The target is the type III secretion chaperone SycN from Verrucomicrobiota: MTDEIQTFGENIGIPGLAFNKHGVIHLSIENVGELFFETNENHLLIYLLKDYAHDTDSLLWKALNLSHTTTFDFNRLFNPILTENNFLGFLFRFNKNDLQLPDIYKALDQLKELHDLCKIP

The starting binder is a 117-residue nanobody: QVQLQESGGGLVQPGGSLRLSCAASGSIGLILVNGWYRQAPGKQRELVAAIIYRGSTEYADSVKGRFTISRDNAKNTVYLQMNSLKPEDTAVYYCTAALASSRFFYWGQGTQVTVSS

Predicted starting complex, target first:
Amino acid sequence: MTDEIQTFGENIGIPGLAFNKHGVIHLSIENVGELFFETNENHLLIYLLKDYAHDTDSLLWKALNLSHTTTFDFNRLFNPILTENNFLGFLFRFNKNDLQLPDIYKALDQLKELHDLCKIP
Amino acid sequence: QVQLQESGGGLVQPGGSLRLSCAASGSIGLILVNGWYRQAPGKQRELVAAIIYRGSTEYADSVKGRFTISRDNAKNTVYLQMNSLKPEDTAVYYCTAALASSRFFYWGQGTQVTVSS
């Protein structure tokens, strides 16, 4: 897991990418949003948050629908996130022992797609 | 450490009413979103109603005007008042919660609602 995260960091121009003392990596990516990696004993969480300002409540309804009531890609496990500071997004959970670098890239593409799907009327 | 418990389901005749309750217990803190989903046999789970921390509500088109979601913050309980029930409303109803203190989305075990003459 750590090697995969470091390789990802190198590929995007951030050598030495590592979790802080709270088990979190936070990247502010222009035109993409606030990307997080968060670890605990057994899992890695990858989530992408965006500030939708006044649109947050209506987009939250869409996000809730995407998570449980619309067509999903097979084997995709995710949930919506709303923060106290009104950021909205989606989260994927991985087992640390099973994580491979392609899983990170796939998760990023799917997180971006989920945000785009929320914006469709 | 957070549990959601639904109640209030049952058998009712068309045109009748039921009130579902969902009590949250554990280390809850601030609940940002409560929702009700339902799943009928052989169908996909669908979002029925949601209430956001600030009090804003949303409903599926199929239930607008008949169902009302509300929340009692002091009791950490969300309600779904279901009026003018139709056979098409027959499903297992699940409550959900998104908390400020957690990245996780919590689900209840579900309660059966059956609308039949």

The site spans a helical stretch of SycN, from Asp57 to His68, and the neighbouring strands. The nanobody's CDR2 sits by target Asp57 and Trp61, its framework covers Leu64, Asn65 and His68, and CDR1 rests on Leu60 and Leu82 through Glu84. CDR3 reaches across the strands to target Glu38, Tyr47 and Asn79. Numbering is sequential along each chain and follows no antibody scheme. All structures and outcomes here are computed predictions, with nothing measured at the bench.

The I52R change seems to do little for predicted binding. Binder Ile52 leans on target Asp57, and arginine adds a salt bridge to it, a contact with Leu60 and a hydrogen bond to Asn86. Binder Arg54 loses its own bond to Asn86, however, so gain and loss may cancel. The starting design remains the parent, the best design so far.

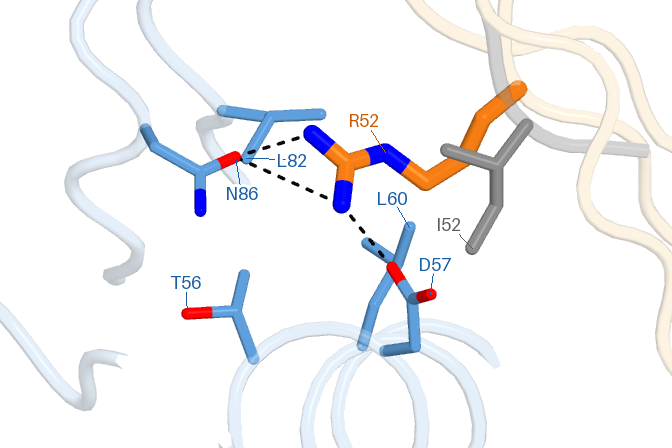
I52R, with the old side chain in gray, the new one in orange, and target residues including Asp57, Leu60 and Asn86 in blue. Dashes in these pictures mark polar contacts in a single prediction; the description keeps to bonds found in a majority of the models.

The S56H+Y59W+R103L variant is predicted to bind worse than the parent. Binder His56 makes fuller contact with target Asp57, while position 59 still only grazes Trp61. Leucine at 103 keeps the backbone hydrogen bond to target Asn79 and lies against Tyr47, Ile81 and Leu91, but cannot reproduce arginine's salt bridge to Glu38 or hydrogen bond to Tyr47. That loss is a plausible cause, though the substitutions are not separated.

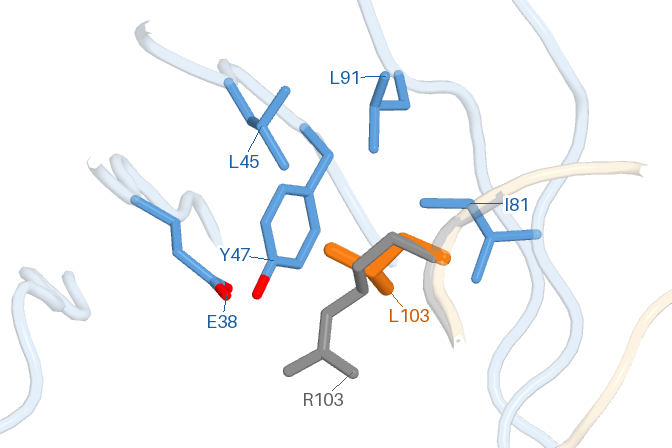
R103L among target Glu38, Leu45, Tyr47, Ile81 and Leu91.

With I52Y+F105N, predicted binding suffers badly. In the parent, Ile52 touches target Asp57, and Phe105 lies against Leu64, Asn79 and Pro80. The variant cannot be placed reliably, so its contacts are unknown. A small polar amide may suit that largely nonpolar patch poorly, or tyrosine may fit badly at 52.

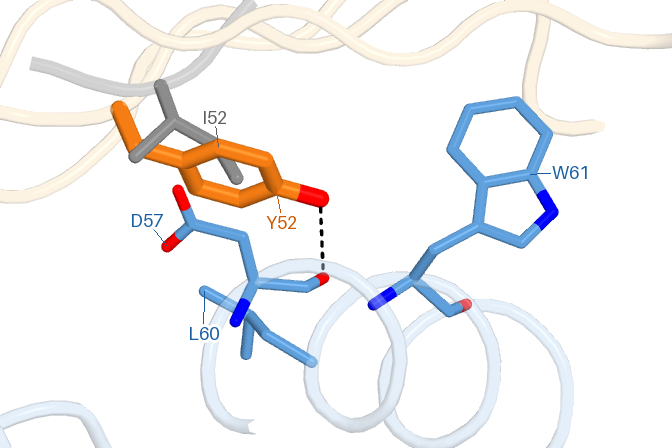
I52Y beside target Asp57, Leu60 and Trp61.

Judged against the parent, I52H+R54N+F104W confers greatly diminished binding in the prediction, and yields no trustworthy complex. Binder Ile52 and Phe104 ordinarily touch target Asp57 and Arg93, respectively, while Arg54 pairs with Asp57 and hydrogen-bonds to Asn86. Asparagine lacks arginine's charge and reach, which could matter, but either new ring might share the blame.

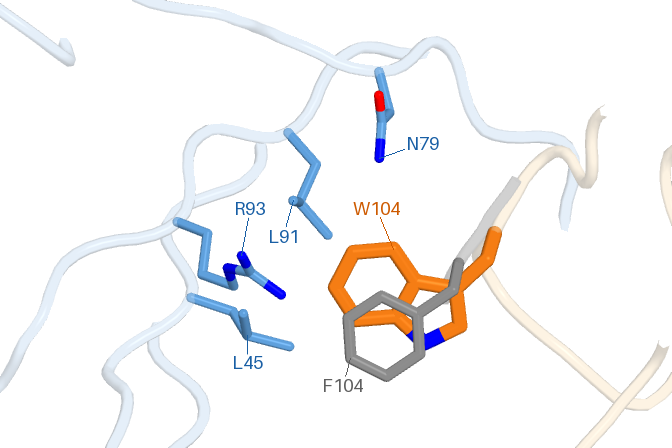
F104W beside target Leu45, Asn79, Leu91 and Arg93.

The A50F+I52H+E58M change seems to leave modelled binding where it is. Binder Ala50 and Glu58 both touch target Trp61. Phe50 extends that contact to Asp57 and Leu60, and Met58 to Asp57 and Ser58. His52 gives up target Asp57 for a hydrogen bond to Asn86, which binder Arg54 loses, while Arg103 gains target Ile81 but drops its backbone bond to Asn79. Extra packing may simply offset the losses, and the parent stays.

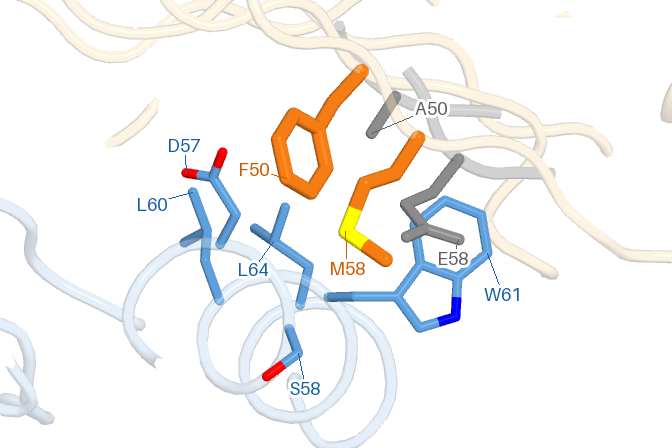
A50F and E58M against target Asp57, Ser58, Leu60, Trp61 and Leu64.

The L32I+R54G+A100L variant is expected to bind far worse. In the parent, Leu32 lies along target Leu82, Thr83 and Glu84, and Ala100 also meets Glu84. Glycine at 54 removes the side chain that holds Asp57 and Asn86 and may loosen CDR2. Without a dependable structure, that cannot be distinguished from a poor fit at 32 or 100.

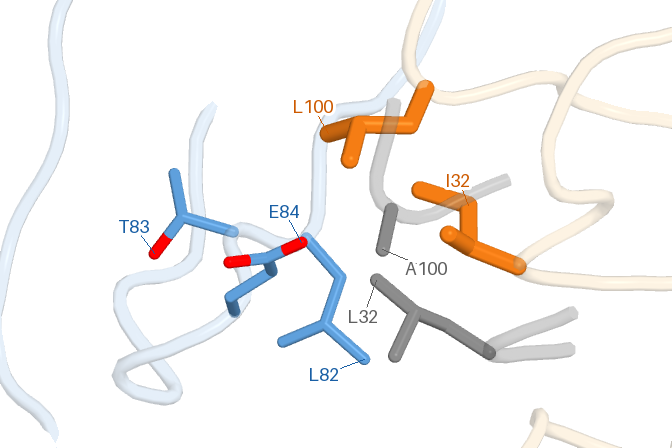
L32I and A100L beside target Leu82, Thr83 and Glu84.

With V33A, computed binding suffers severely. Binder Val33 nestles against target Leu60 and Leu82, whereas alanine only brushes Leu60. Two hydrogen bonds also disappear, from binder Arg54 to target Asn86 and from the Arg103 backbone to Asn79. This lone substitution suggests that hydrophobic bulk here helps seat the surrounding loops.

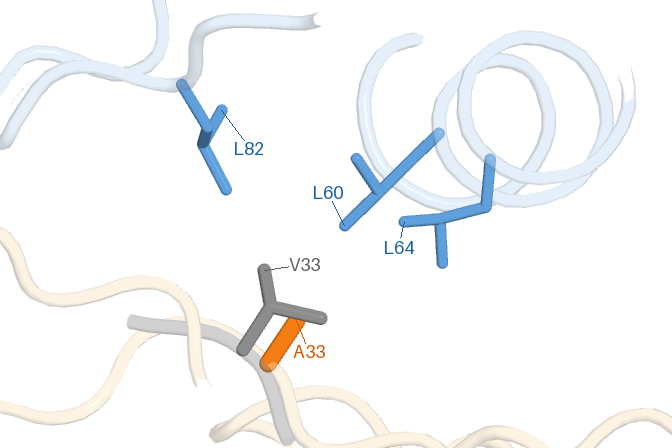
V33A facing target Leu60, Leu64 and Leu82.

Relative to the parent, V33G confers much weaker predicted binding, with no well-defined arrangement on the target. Glycine offers target Leu60 and Leu82 no side chain and makes the backbone more flexible. The result fits the idea that this parent depends on valine to fill that space.

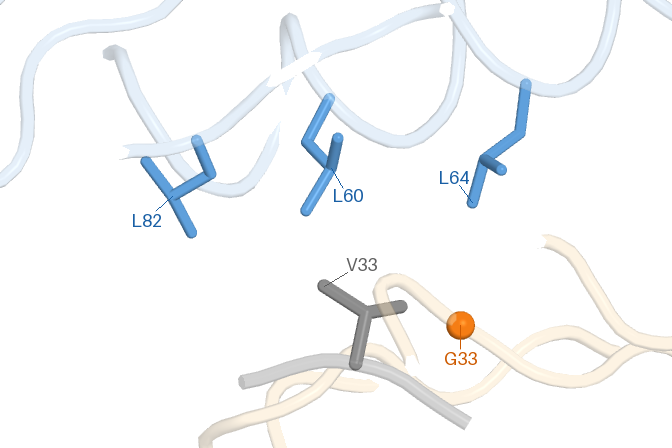
V33G facing target Leu60, Leu64 and Leu82.

The R54M+Y59W+F105L change seems to hurt predicted binding greatly, and the variant's placement is too uncertain to read contacts from. Methionine cannot replace binder Arg54's salt bridge to target Asp57. Position 59 starts with scarcely any contact, and leucine at 105 offers less surface to target Leu64 and Pro80. Arg54 again falls under suspicion, though it has not been changed alone.

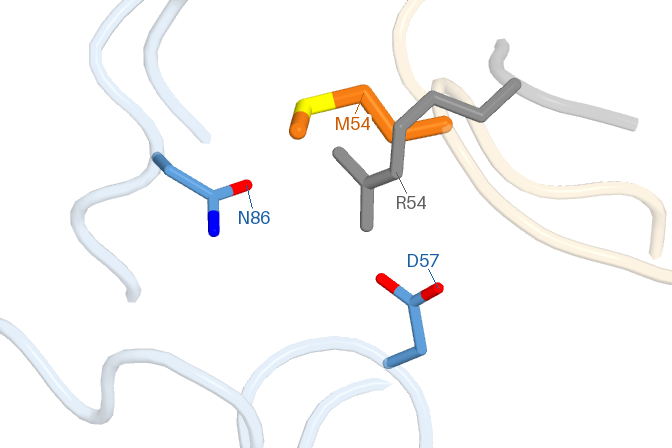
R54M near target Asp57 and Asn86, with the variant superimposed on the parent's pose.

The L32Y+I52N+Y59W variant binds far worse, by prediction. Binder Tyr32 keeps leucine's contacts with target Leu82 through Glu84, Asn52 replaces packing against Asp57 with a hydrogen bond, and Trp59 hardly reaches Trp61. Binder Leu30 loses contact with Glu84. These modest differences do not explain so large a drop.

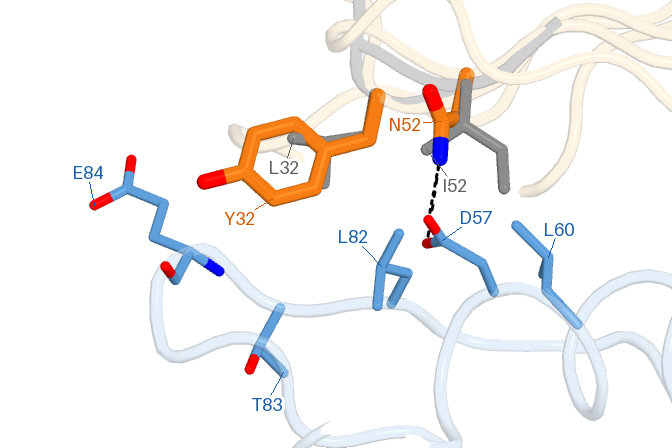
L32Y and I52N with target Asp57, Leu60, Leu82, Thr83 and Glu84.

As for Y59H+F105L, predicted binding is essentially unaffected, and the parent is retained. Binder position 59 stays marginal to target Trp61, and Leu105 keeps Asn79 while letting go of Leu64 and Pro80. The aromatic ring at 105 thus looks dispensable, which points toward R54M or Y59W in the earlier variant containing F105L.

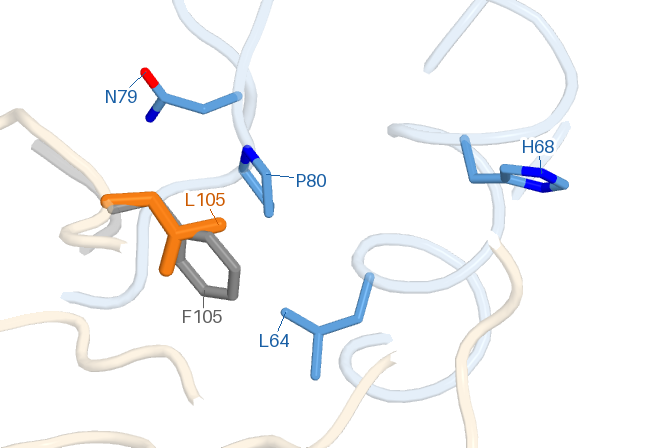
F105L beside target Leu64, His68, Asn79 and Pro80.

Judged against the parent, E58W confers improved predicted binding. Glutamate touches only target Trp61, whereas the broad indole covers Trp61 and Asn65, probably a better match for this aromatic part of the helix. The neighbours adjust: binder Ile52 moves from target Asp57 to Trp61, binder Leu47 leaves Trp61, and binder Arg45 gains a backbone hydrogen bond to target His68. This variant becomes the parent.

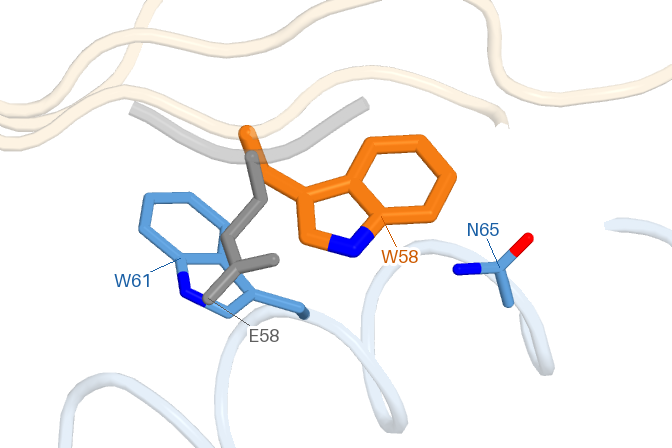
E58W against target Trp61 and Asn65.

The I52R+A100S change seems to help modelled binding, and both substitutions are carried forward. Binder Ser100 touches target Glu84 just as alanine does. Arg52 exchanges isoleucine's Trp61 contact for a salt bridge to Asp57 and a hydrogen bond to Asn86, taking both over from binder Arg54, while Val33 loses target Leu82. Since I52R alone is neutral in the starting design, the gain may depend on Trp58, Ser100 or both.

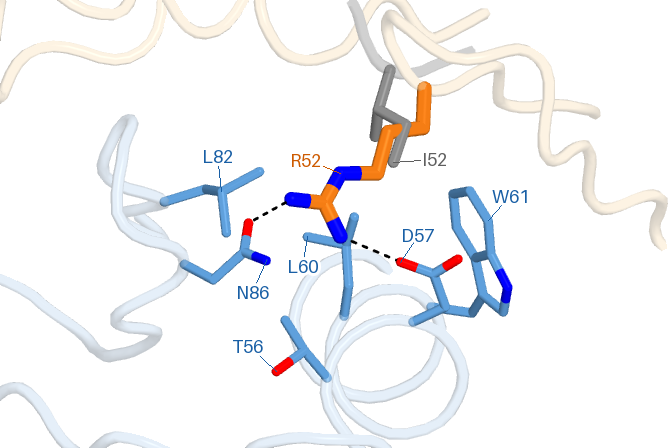
I52R among target Asp57, Leu60, Trp61, Leu82 and Asn86.

The L30I+V33A+A98L variant is predicted to bind better, and becomes the parent. Binder Ile30 retreats to the edge of target Glu84, and Ala33 only skims Leu60 and Leu82, where valine rests on Leu60. Position 98, previously without a stable contact, now presses leucine against target Pro80, and binder Arg52 gains Leu82. V33A is very costly in the starting design, so Leu98 and Arg52 may be supplying the missing packing, though no variant isolates this.

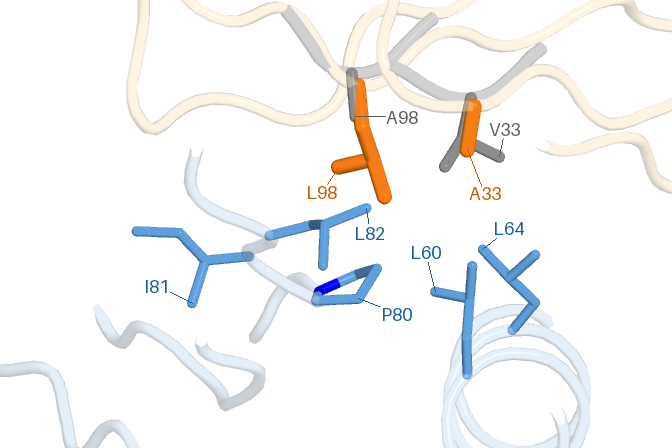
A98L and V33A with target Leu60, Leu64, Pro80, Ile81 and Leu82.

With S56M+F104H, computed binding suffers. In this parent Ser56 hydrogen-bonds to target Asp57, which methionine merely touches. Binder Phe104 lies against target Leu45 and Arg93, whereas the smaller, more polar histidine only grazes Arg93. Either loss could account for the decline.

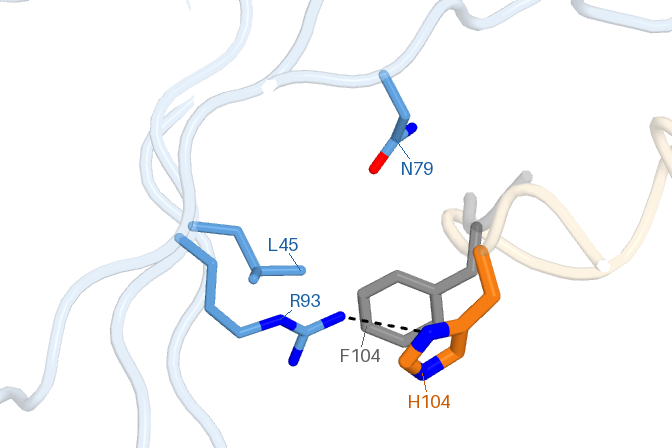
F104H beside target Leu45, Asn79 and Arg93.

Set against the parent, L32F+I51R+S56W confers sharply diminished predicted binding, and no reliable complex emerges. It enlarges binder Leu32 against target Leu82 through Glu84, puts a charge at position 51, which scarcely meets Trp61, and removes the serine hydroxyl that bonds to Asp57. Crowding or a disturbed CDR2 is plausible, but the cause is unresolved.

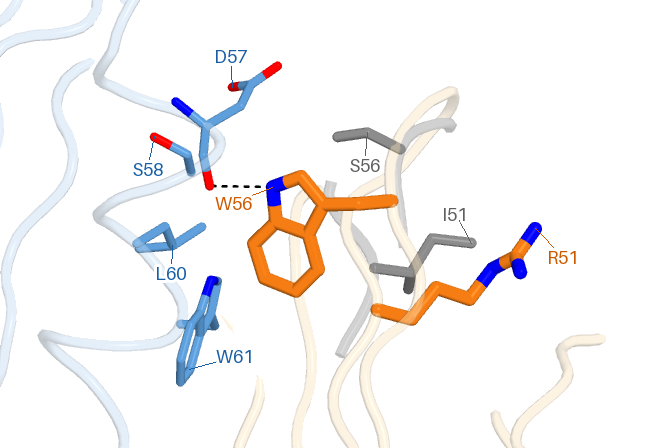
S56W and I51R near target Asp57, Ser58, Leu60 and Trp61.

The best design overall carries L30I+V33A+I52R+E58W+A98L+A100S, has a confidently modelled interface, and is predicted to bind far better than the start: QVQLQESGGGLVQPGGSLRLSCAASGSIGIILANGWYRQAPGKQRELVAAIRYRGSTWYADSVKGRFTISRDNAKNTVYLQMNSLKPEDTAVYYCTALLSSSRFFYWGQGTQVTVSS

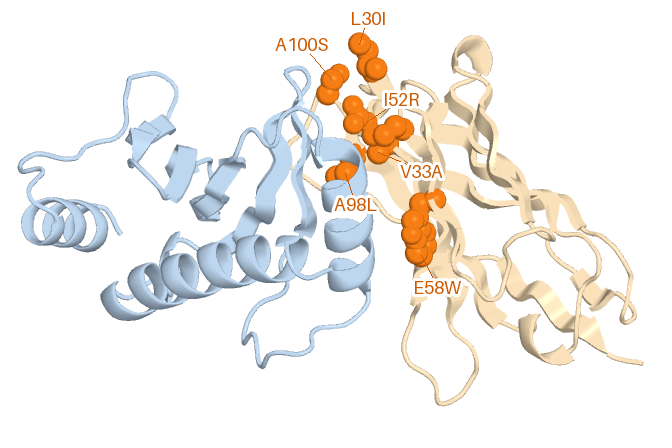
The whole final complex, with the target in pale blue, the binder in pale orange, and side chains that differ from the start as orange spheres.

Against SycN, the predictions favor a binder arginine that reaches target Asp57 and Asn86, supplied here from position 52, with a small hydrogen-bonding residue at 56 and tryptophan at 58 over target Trp61 and Asn65. They also favor hydrophobic bulk toward target Leu60, Pro80 and Leu82, from Val33 or, in the final setting, from Leu98 and the aliphatic part of Arg52. Along the strands, the best design keeps Leu32 on target Leu82 through Glu84, Arg103 on Glu38 and Tyr47, and Phe104 on Leu45 and Arg93. Binder position 105 appears to accept leucine as well as phenylalanine, and framework Tyr37, Arg45 and Leu47 hold the target from Leu64 to His68.

The predictions argue against shrinking binder position 33 without compensating packing nearby. More tentatively, since these substitutions only appear in combinations, they disfavor replacing Arg54 or Arg103, aromatic residues at 32, bulky ones at 56, tryptophan at 59, and polar side chains at 104 or 105. A substitution's predicted effect depends on its neighbours, so one that is neutral or harmful in one parent can be worth revisiting in another.